A loop tyrosine, with a phenylalanine and a histidine next in line, marks this site on the target, an MmcQ/YjbR family DNA-binding protein from Alphaproteobacteria. The binder is a nanobody, and residues are numbered sequentially along each chain.

Target sequence: MIRATVNAICKSMPSAELTDPWGGGHDTWKIGGKMFASIGSMGGGVAVKCATVQDALHLEDMFGWPRAPYFHRSWVFVPLDTDEAELRHRIEISLAIIRASLTAKLRGTLESNPPQ

Starting nanobody: QVQLVESGGGLVQPGGSLRLSCAASGFSPGEFGDYLMGWFRQAPGQGLEAVAAIGGDGGTTYYADSVKGRFTISRDNSKNTLYLQMNSLRAEDTAVYYCAALDAFFPHELGEVEYWGQGTLVTVSS

Here is the predicted structure of the unmutated complex.
């Protein structure tokens, strides 16, 4: 039920695409090929991006939300028993950050491929 | 400007060991520890494969099935350095090994790589 609620929120986002890059048990939501939310086989939460590492640390301190495994320190694990309005808010923030990073990346010269 | 530079590759016999290092420069103080770091490899004529990954504080690790029990990933955040200890090497471990700083890691995709190293060649041959 709560997992389905998070998936419904993510599905409602413009251009959101569901994937499973872990080979099972994951619902990973992407925009423009980049992840903004992930519900993993670890259960009980959704990984979302914060604007800064300090924002993520403040959320960890304030609510006890743990670090997201397999992510940069600016990601936080939001428990699925968190209030639905707060879950939506955190997913919308993450989407906005990731969407803005696509625009910045397109204007920049960063390449993600290794040298040949 | 962030740079990742691998070292420690070379020629080794089957059953031998190598230790790869990845020196990171250009990070702000403490910033290296914010990144999940990974090792990837590309064998001749093959695609890129995730080998191992380690969380910023060294607590969370991932290993590809092909290397579990033989390879150990580690990091020293005081030296901005990532390591891969490779034991019991096999011919199929021959590849160029790349260090990567990640925003997110996915075992079945490249993940969200922010910085790549230049690569170091490991050749396992009799």
């Amino acid at each position: 039920m709560i997992r389905a609620t998070v998936n419904a929120i993510c599905k409602s986002m413009p251009s959101a695409e569901l994937t499973d890059p872990w080979g099972g048990g994951h619902d990973t939501w992407k925009i423009g090929g980049k992840m903004f939310a992930s519900i993993g086989s670890m259960g009980g939460g959704v990984a979302v991006k914060c604007a800064t590492v300090q924002d993520a640390l403040h959320l960890e301190d304030m609510f006890g939300w743990p670090r997201a495994p397999y992510f940069h320190r600016s990601w936080v694990f939001v428990p699925l028993d968190t209030d639905e309005a707060e879950l939506r808010h955190r997913i919308e923030i993450s989407l906005a950050i990731i969407r803005a990073s696509l625009t910045a990346k397109l204007r920049g010269t960063l390449e993600s491929n290794p040298p040949q | 400007q962030v740079q990742l530079v691998e070292s420690g590759g070379g020629l080794v016999q089957p059953g031998g060991s190598l230790r790869l290092s990845c020196a990171a420069s250009g990070f702000s103080p403490g910033e290296f520890g914010d990144y999940l770091m990974g090792w990837f490899r590309q064998a001749p004529g093959q695609g890129l494969e995730a080998v191992a990954a380690i969380g910023g504080d060294g607590g969370t690790t991932y290993y590809a099935d092909s290397v579990k029990g033989r390879f150990t990933i580690s990091r020293d955040n005081s030296k901005n350095t990532l390591y891969l200890q490779m034991n019991s090497l096999r011919a199929e471990d021959t590849a160029v090994y790349y260090c990567a700083a990640l925003d997110a890691f996915f075992p079945h995709e490249l993940g969200e790589v922010e910085y790549w190293g230049q690569g170091t060649l490991v050749t396992v041959s009799s």

Every structure and every change in binding here is computed rather than measured. We compare each mutant with the reference, the best design so far, beginning with the starting nanobody.

## Position 107 in CDR3

Problem: True or false: phenylalanine in place of Pro107 is predicted to cost the binder some of its binding.

Solution: False; predicted binding is retained. The proline rests against target Trp22, and phenylalanine keeps that contact while also reaching target Tyr70. The added contact brings no evident benefit, so the reference stands.

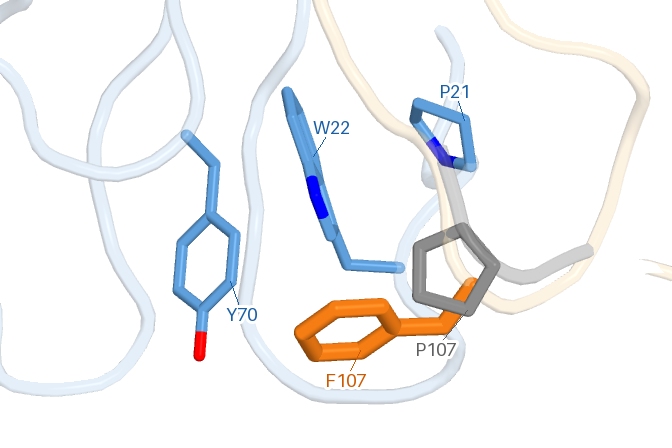
Phenylalanine (orange) in place of binder Pro107 (gray), with target Pro21, Trp22 and Tyr70 in blue. Throughout, dashed lines are the polar contacts of just the one model drawn; the description keeps to bonds found in a majority of the models.

## Position 62 in CDR2

Problem: Does arginine in place of Tyr62 give the target a stronger predicted partner than the reference?

Solution: No, an equivalent one. Arginine lies against target Tyr70, which the tyrosine only grazes, and binder Leu36 picks up target Phe71. The closer contact makes little difference, and Tyr62 stays.

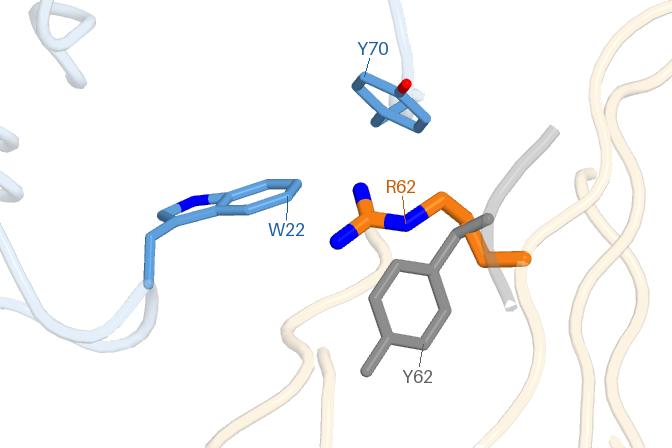
Arginine in place of binder Tyr62, with target Trp22 and Tyr70.

## Position 34 in CDR1

Problem: What is your verdict on isoleucine in place of binder Asp34: a help, a hindrance, or neither for predicted binding?

Solution: A hindrance. Aspartate touches target Val53, His72 and Arg73, and its backbone hydrogen-bonds to that of Arg73. Isoleucine loses both Val53 and the hydrogen bond, perhaps because a side chain that branches so near the backbone disturbs the pairing. We keep Asp34.

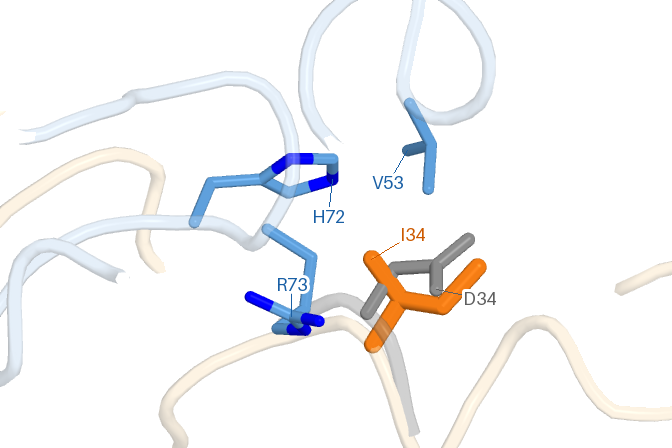
Isoleucine in place of binder Asp34, with target Val53, His72 and Arg73.

## Position 113 in CDR3

Problem: True or false: tyrosine in place of binder Val113 weakens the computed binding.

Solution: False; it is about the same. Either side chain merely brushes target Ser112. Elsewhere, binder Tyr98 loses target Pro114 and binder Trp116 loses target Asn113, at no apparent net cost. The reference is unchanged.

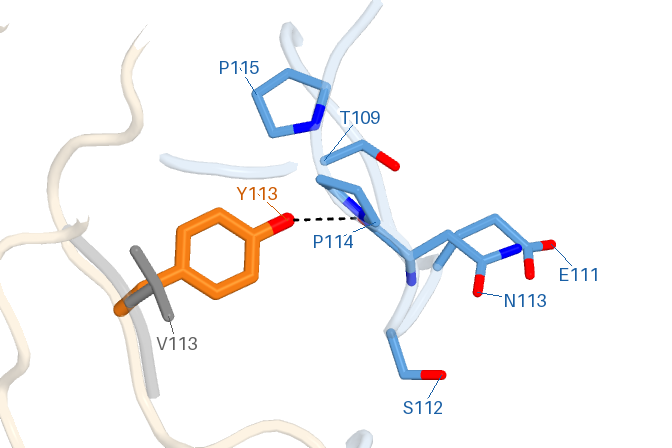
Tyrosine in place of binder Val113, with target Ser112, Asn113 and Pro114.

## Position 36 in CDR1

Problem: Would you expect proline in place of binder Leu36 to make a stronger partner for the target?

Solution: Yes, a stronger one is predicted. Leucine reaches only target Tyr70, whereas proline fits against Tyr70, Phe71 and His72. Its compact ring probably nests closer to this aromatic stretch and may also steady CDR1. This mutant becomes the reference.

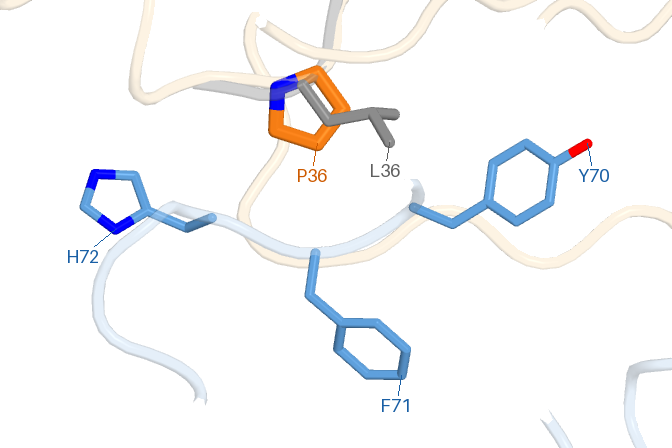
Proline in place of binder Leu36, with target Tyr70, Phe71 and His72.

## Positions 33 and 57

Problem: Take leucine in place of binder Gly33 together with lysine in place of Asp57: help, hindrance or neither?

Solution: A hindrance to predicted binding. Leucine makes a backbone hydrogen bond to target Arg67, which glycine hardly meets. Binder Asp57 only skims Arg67 in this reference, as does lysine. Binder Asp103 stops packing against target Trp75, and binder Glu112 loses its hydrogen bond to the backbone of target Met35. Lysine may be repelled by the arginine, but we cannot blame either mutation alone. Neither is kept.

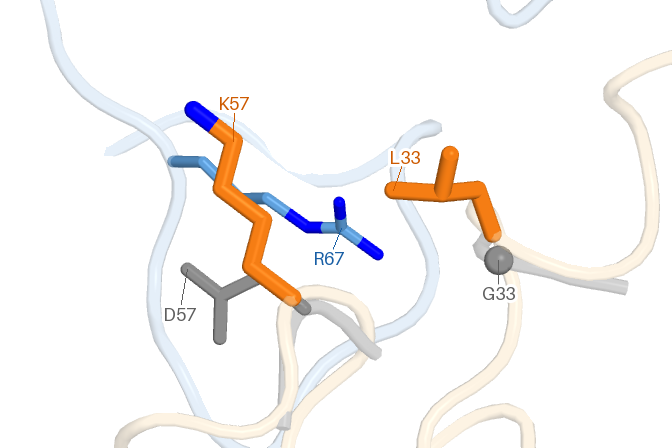
Leucine in place of binder Gly33 and lysine in place of Asp57, with target Arg67.

## Glutamate at position 34

Problem: True or false: glutamate in place of Asp34 costs the binder some predicted affinity.

Solution: False; it holds about level. Glutamate carries the same charge on a slightly longer arm, and it preserves the contacts with target Val53, His72 and Arg73, backbone hydrogen bond included. The reference keeps its aspartate.

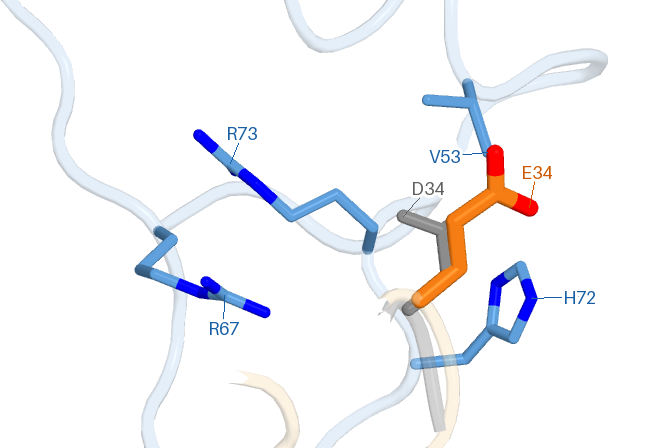
Glutamate in place of binder Asp34, with target Val53, Arg67, His72 and Arg73.

## Position 35 in CDR1

Problem: Can you tell whether histidine in place of binder Tyr35 makes a stronger modelled partner than the reference?

Solution: It makes an equivalent one. Both rings lean on target His72, so the smaller seems able to do the same job. We continue with Tyr35.

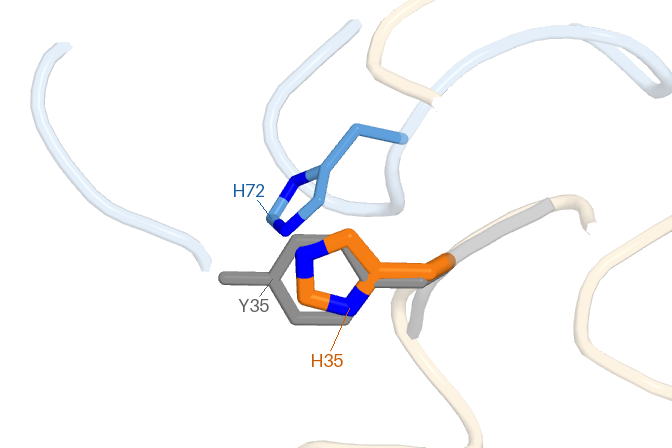
Histidine in place of binder Tyr35, with target His72.

## Positions 34 and 108

Problem: How do you judge tyrosine in place of binder Asp34 with aspartate in place of His108: a help, a hindrance, or neither?

Solution: Neither, really, for predicted binding. Tyrosine keeps target Val53, His72 and Arg73 along with the backbone bond, which suggests that position 34 can do without a negative charge. At 108, aspartate still touches target Pro21 but gives up histidine's backbone bond to it and the contact with target Trp22. The two mutations could be offsetting each other, and neither goes forward.

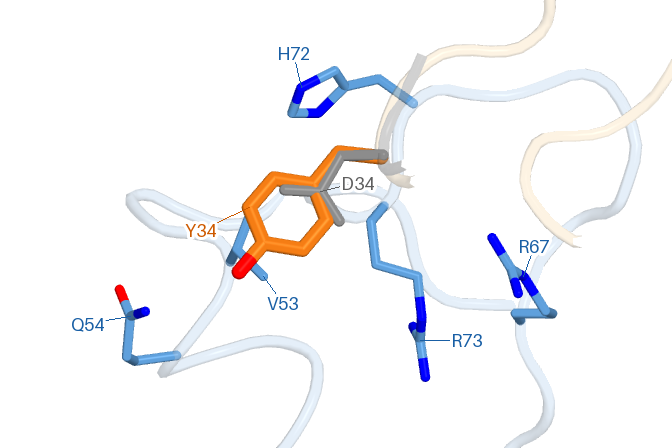
Tyrosine in place of binder Asp34, with target Val53, His72 and Arg73.

## Glycine at position 35

Problem: True or false: glycine in place of binder Tyr35 reduces the predicted binding.

Solution: True, some is lost. With the ring gone, this position scarcely reaches target His72, and binder His108 also loses its backbone hydrogen bond with target Pro21. Since histidine serves here, the likely need is a side chain that covers His72, though glycine may also loosen the loop. Tyr35 remains.

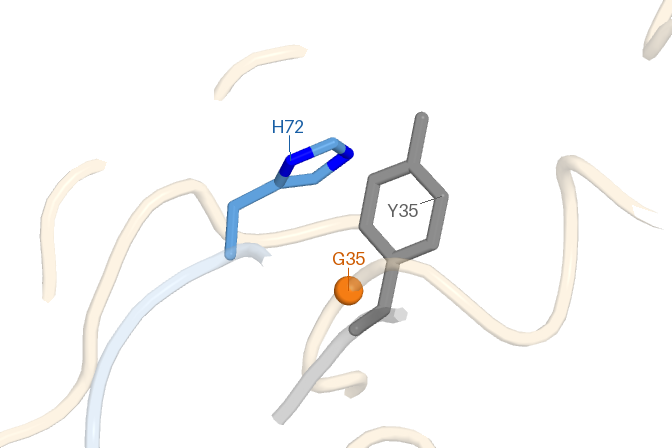
Glycine in place of binder Tyr35, with target His72.

## Arginine at position 34

Problem: Does arginine in place of binder Asp34 offer the target a stronger partner than the reference?

Solution: No, a far weaker one is predicted. Aspartate sits against target Val53, His72 and Arg73, but the mutant cannot be placed reliably on the target, so we have no new contacts to read. Repulsion from target Arg73 and Arg67 is a plausible cause, given that acidic residues and neutral tyrosine are accommodated. The mutation is dropped.

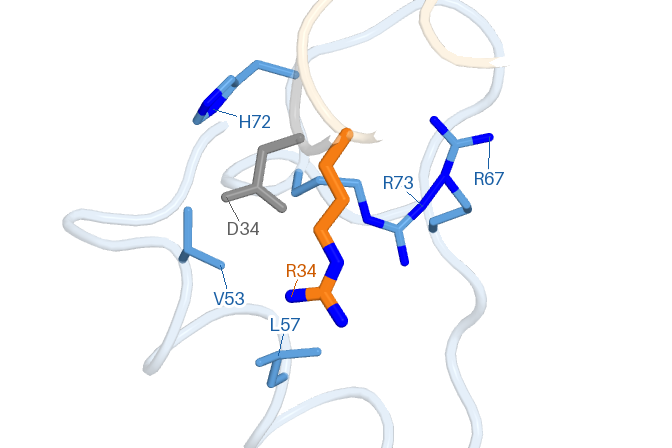
Arginine in place of binder Asp34, with target Val53, Arg67, His72 and Arg73.

## Positions 106 and 109

Problem: Your verdict, please, on methionine in place of binder Phe106 with aspartate in place of Glu109: help, hindrance or neither?

Solution: A help to computed binding. Methionine retains phenylalanine's contacts with target Pro21 and Met35 but leaves Trp22, against which binder Tyr62 and Phe105 now settle. Aspartate, like glutamate, touches target Pro21 and forms a salt bridge with target Lys30. Removing a bulky ring may let others close around the tryptophan, although the shorter acid could matter as much. Both mutations enter the reference.

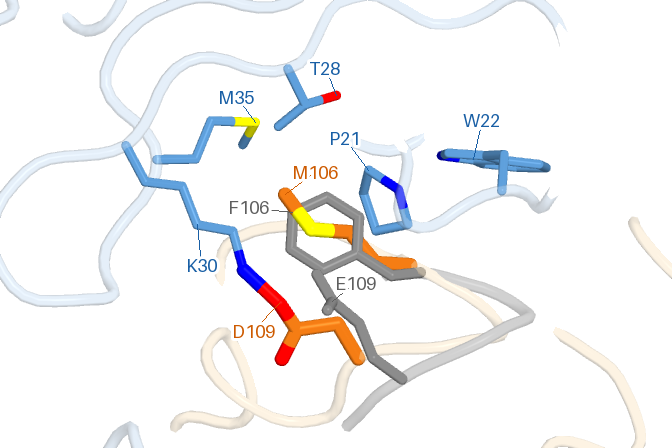
Methionine in place of binder Phe106 and aspartate in place of Glu109, with target Pro21, Trp22, Lys30 and Met35.

## Position 55 in CDR2

Problem: True or false: leucine in place of Gly55 costs the binder some of its modelled grip.

Solution: True, it weakens. Glycine has no lasting contact with the target, while leucine reaches its Tyr70. However, binder Thr61 loses its backbone hydrogen bond to that tyrosine, and binder Tyr62 parts from both target Trp22 and Tyr70. Leucine seems to crowd out its neighbours, so we keep Gly55.

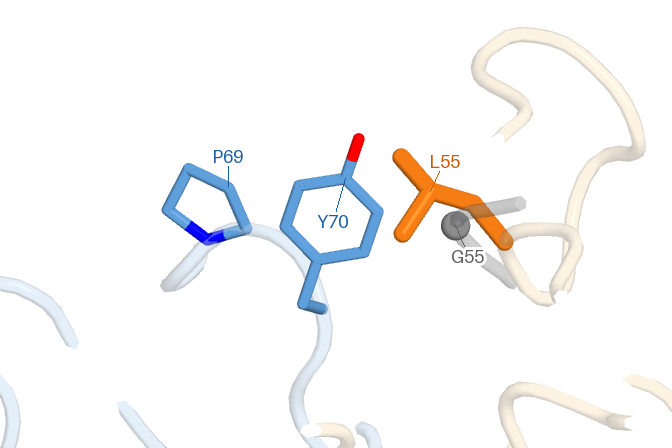
Leucine in place of binder Gly55, with target Pro69 and Tyr70.

## Alanine at position 106

Problem: With alanine in place of binder Met106, does the target get a stronger predicted partner than the reference?

Solution: Yes, a stronger partner. Methionine touches target Pro21 and Met35, whereas alanine sits against Pro21 and Trp22. A lone methyl group may let CDR3 fit more snugly against this target loop. Here the effect belongs to a single mutation, and we carry it forward.

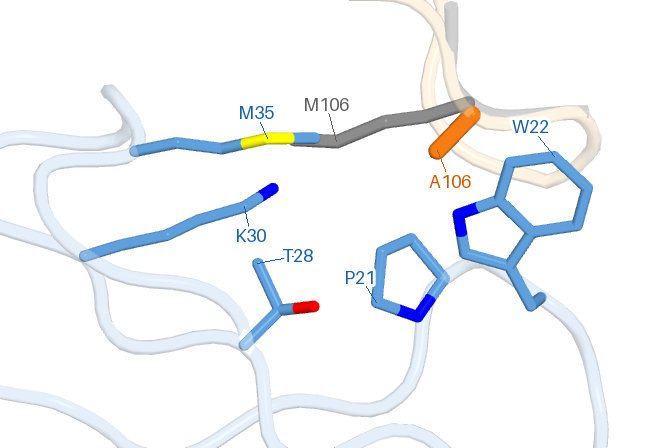
Alanine in place of binder Met106, with target Pro21, Trp22 and Met35.

## Serine at position 36

Problem: Is serine in place of binder Pro36 a help, a hindrance, or neither for predicted binding?

Solution: A hindrance. Proline's contacts with target Tyr70, Phe71 and His72 dwindle to a faint touch on Tyr70, and the nanobody shifts. Binder Gly33 and Thr61 lose backbone hydrogen bonds to target Arg67 and Tyr70 respectively, and binder Thr60 leaves target Pro69. New contacts from binder Tyr98 to target Pro115 and binder Phe105 to target Trp22 do not make up the loss. With both leucine and serine behind proline, the ring's shape and rigidity probably matter more than small size. Pro36 stays.

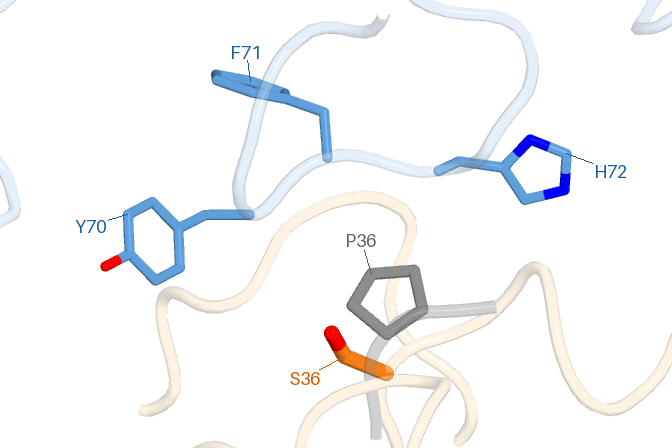
Serine in place of binder Pro36, with target Tyr70, Phe71 and His72.

## What the target asks of a binder

The best design of the series has proline in place of Leu36, alanine in place of Phe106 and aspartate in place of Glu109. It is predicted to bind far better than the start, and its interface is modelled with confidence.

Its sequence: QVQLVESGGGLVQPGGSLRLSCAASGFSPGEFGDYPMGWFRQAPGQGLEAVAAIGGDGGTTYYADSVKGRFTISRDNSKNTLYLQMNSLRAEDTAVYYCAALDAFAPHDLGEVEYWGQGTLVTVSS

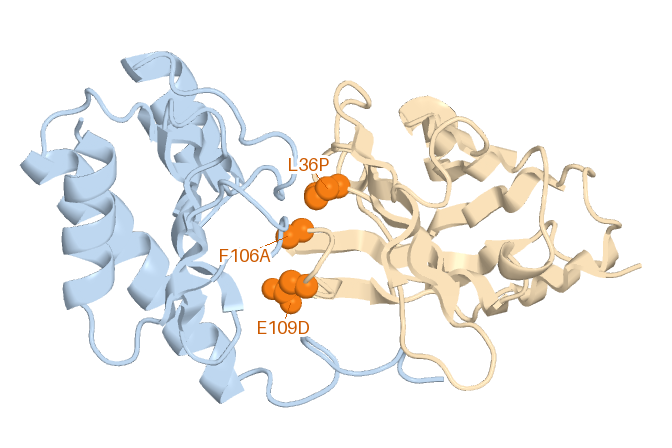
The whole final complex, with the target pale blue, the binder pale orange and the side chains that differ from the start as orange spheres.

Along the target loop from Tyr70 to Arg73, the predictions favor close packing and backbone pairing. In the binder, that means proline at 36, a ring such as tyrosine or histidine at 35, and a residue at 34, such as aspartate or glutamate, that preserves the backbone bond to target Arg73. Binder Asp103 and Phe105, never varied here, pair with the same loop, and Asp103 also forms a salt bridge with target Lys49.

Around target Pro21 and Trp22, they favor a small alanine at binder position 106, with Tyr62, Phe105, Pro107 and His108 gathered about the tryptophan. An acid at binder position 109 meets target Lys30.

The predictions argue most strongly against arginine at binder position 34, and also against isoleucine there, glycine at 35, serine at 36, leucine at 55, and leucine at 33 combined with lysine at 57. Simply adding a contact to target Tyr70 does not raise predicted binding, and it can accompany a loss when neighbouring contacts give way.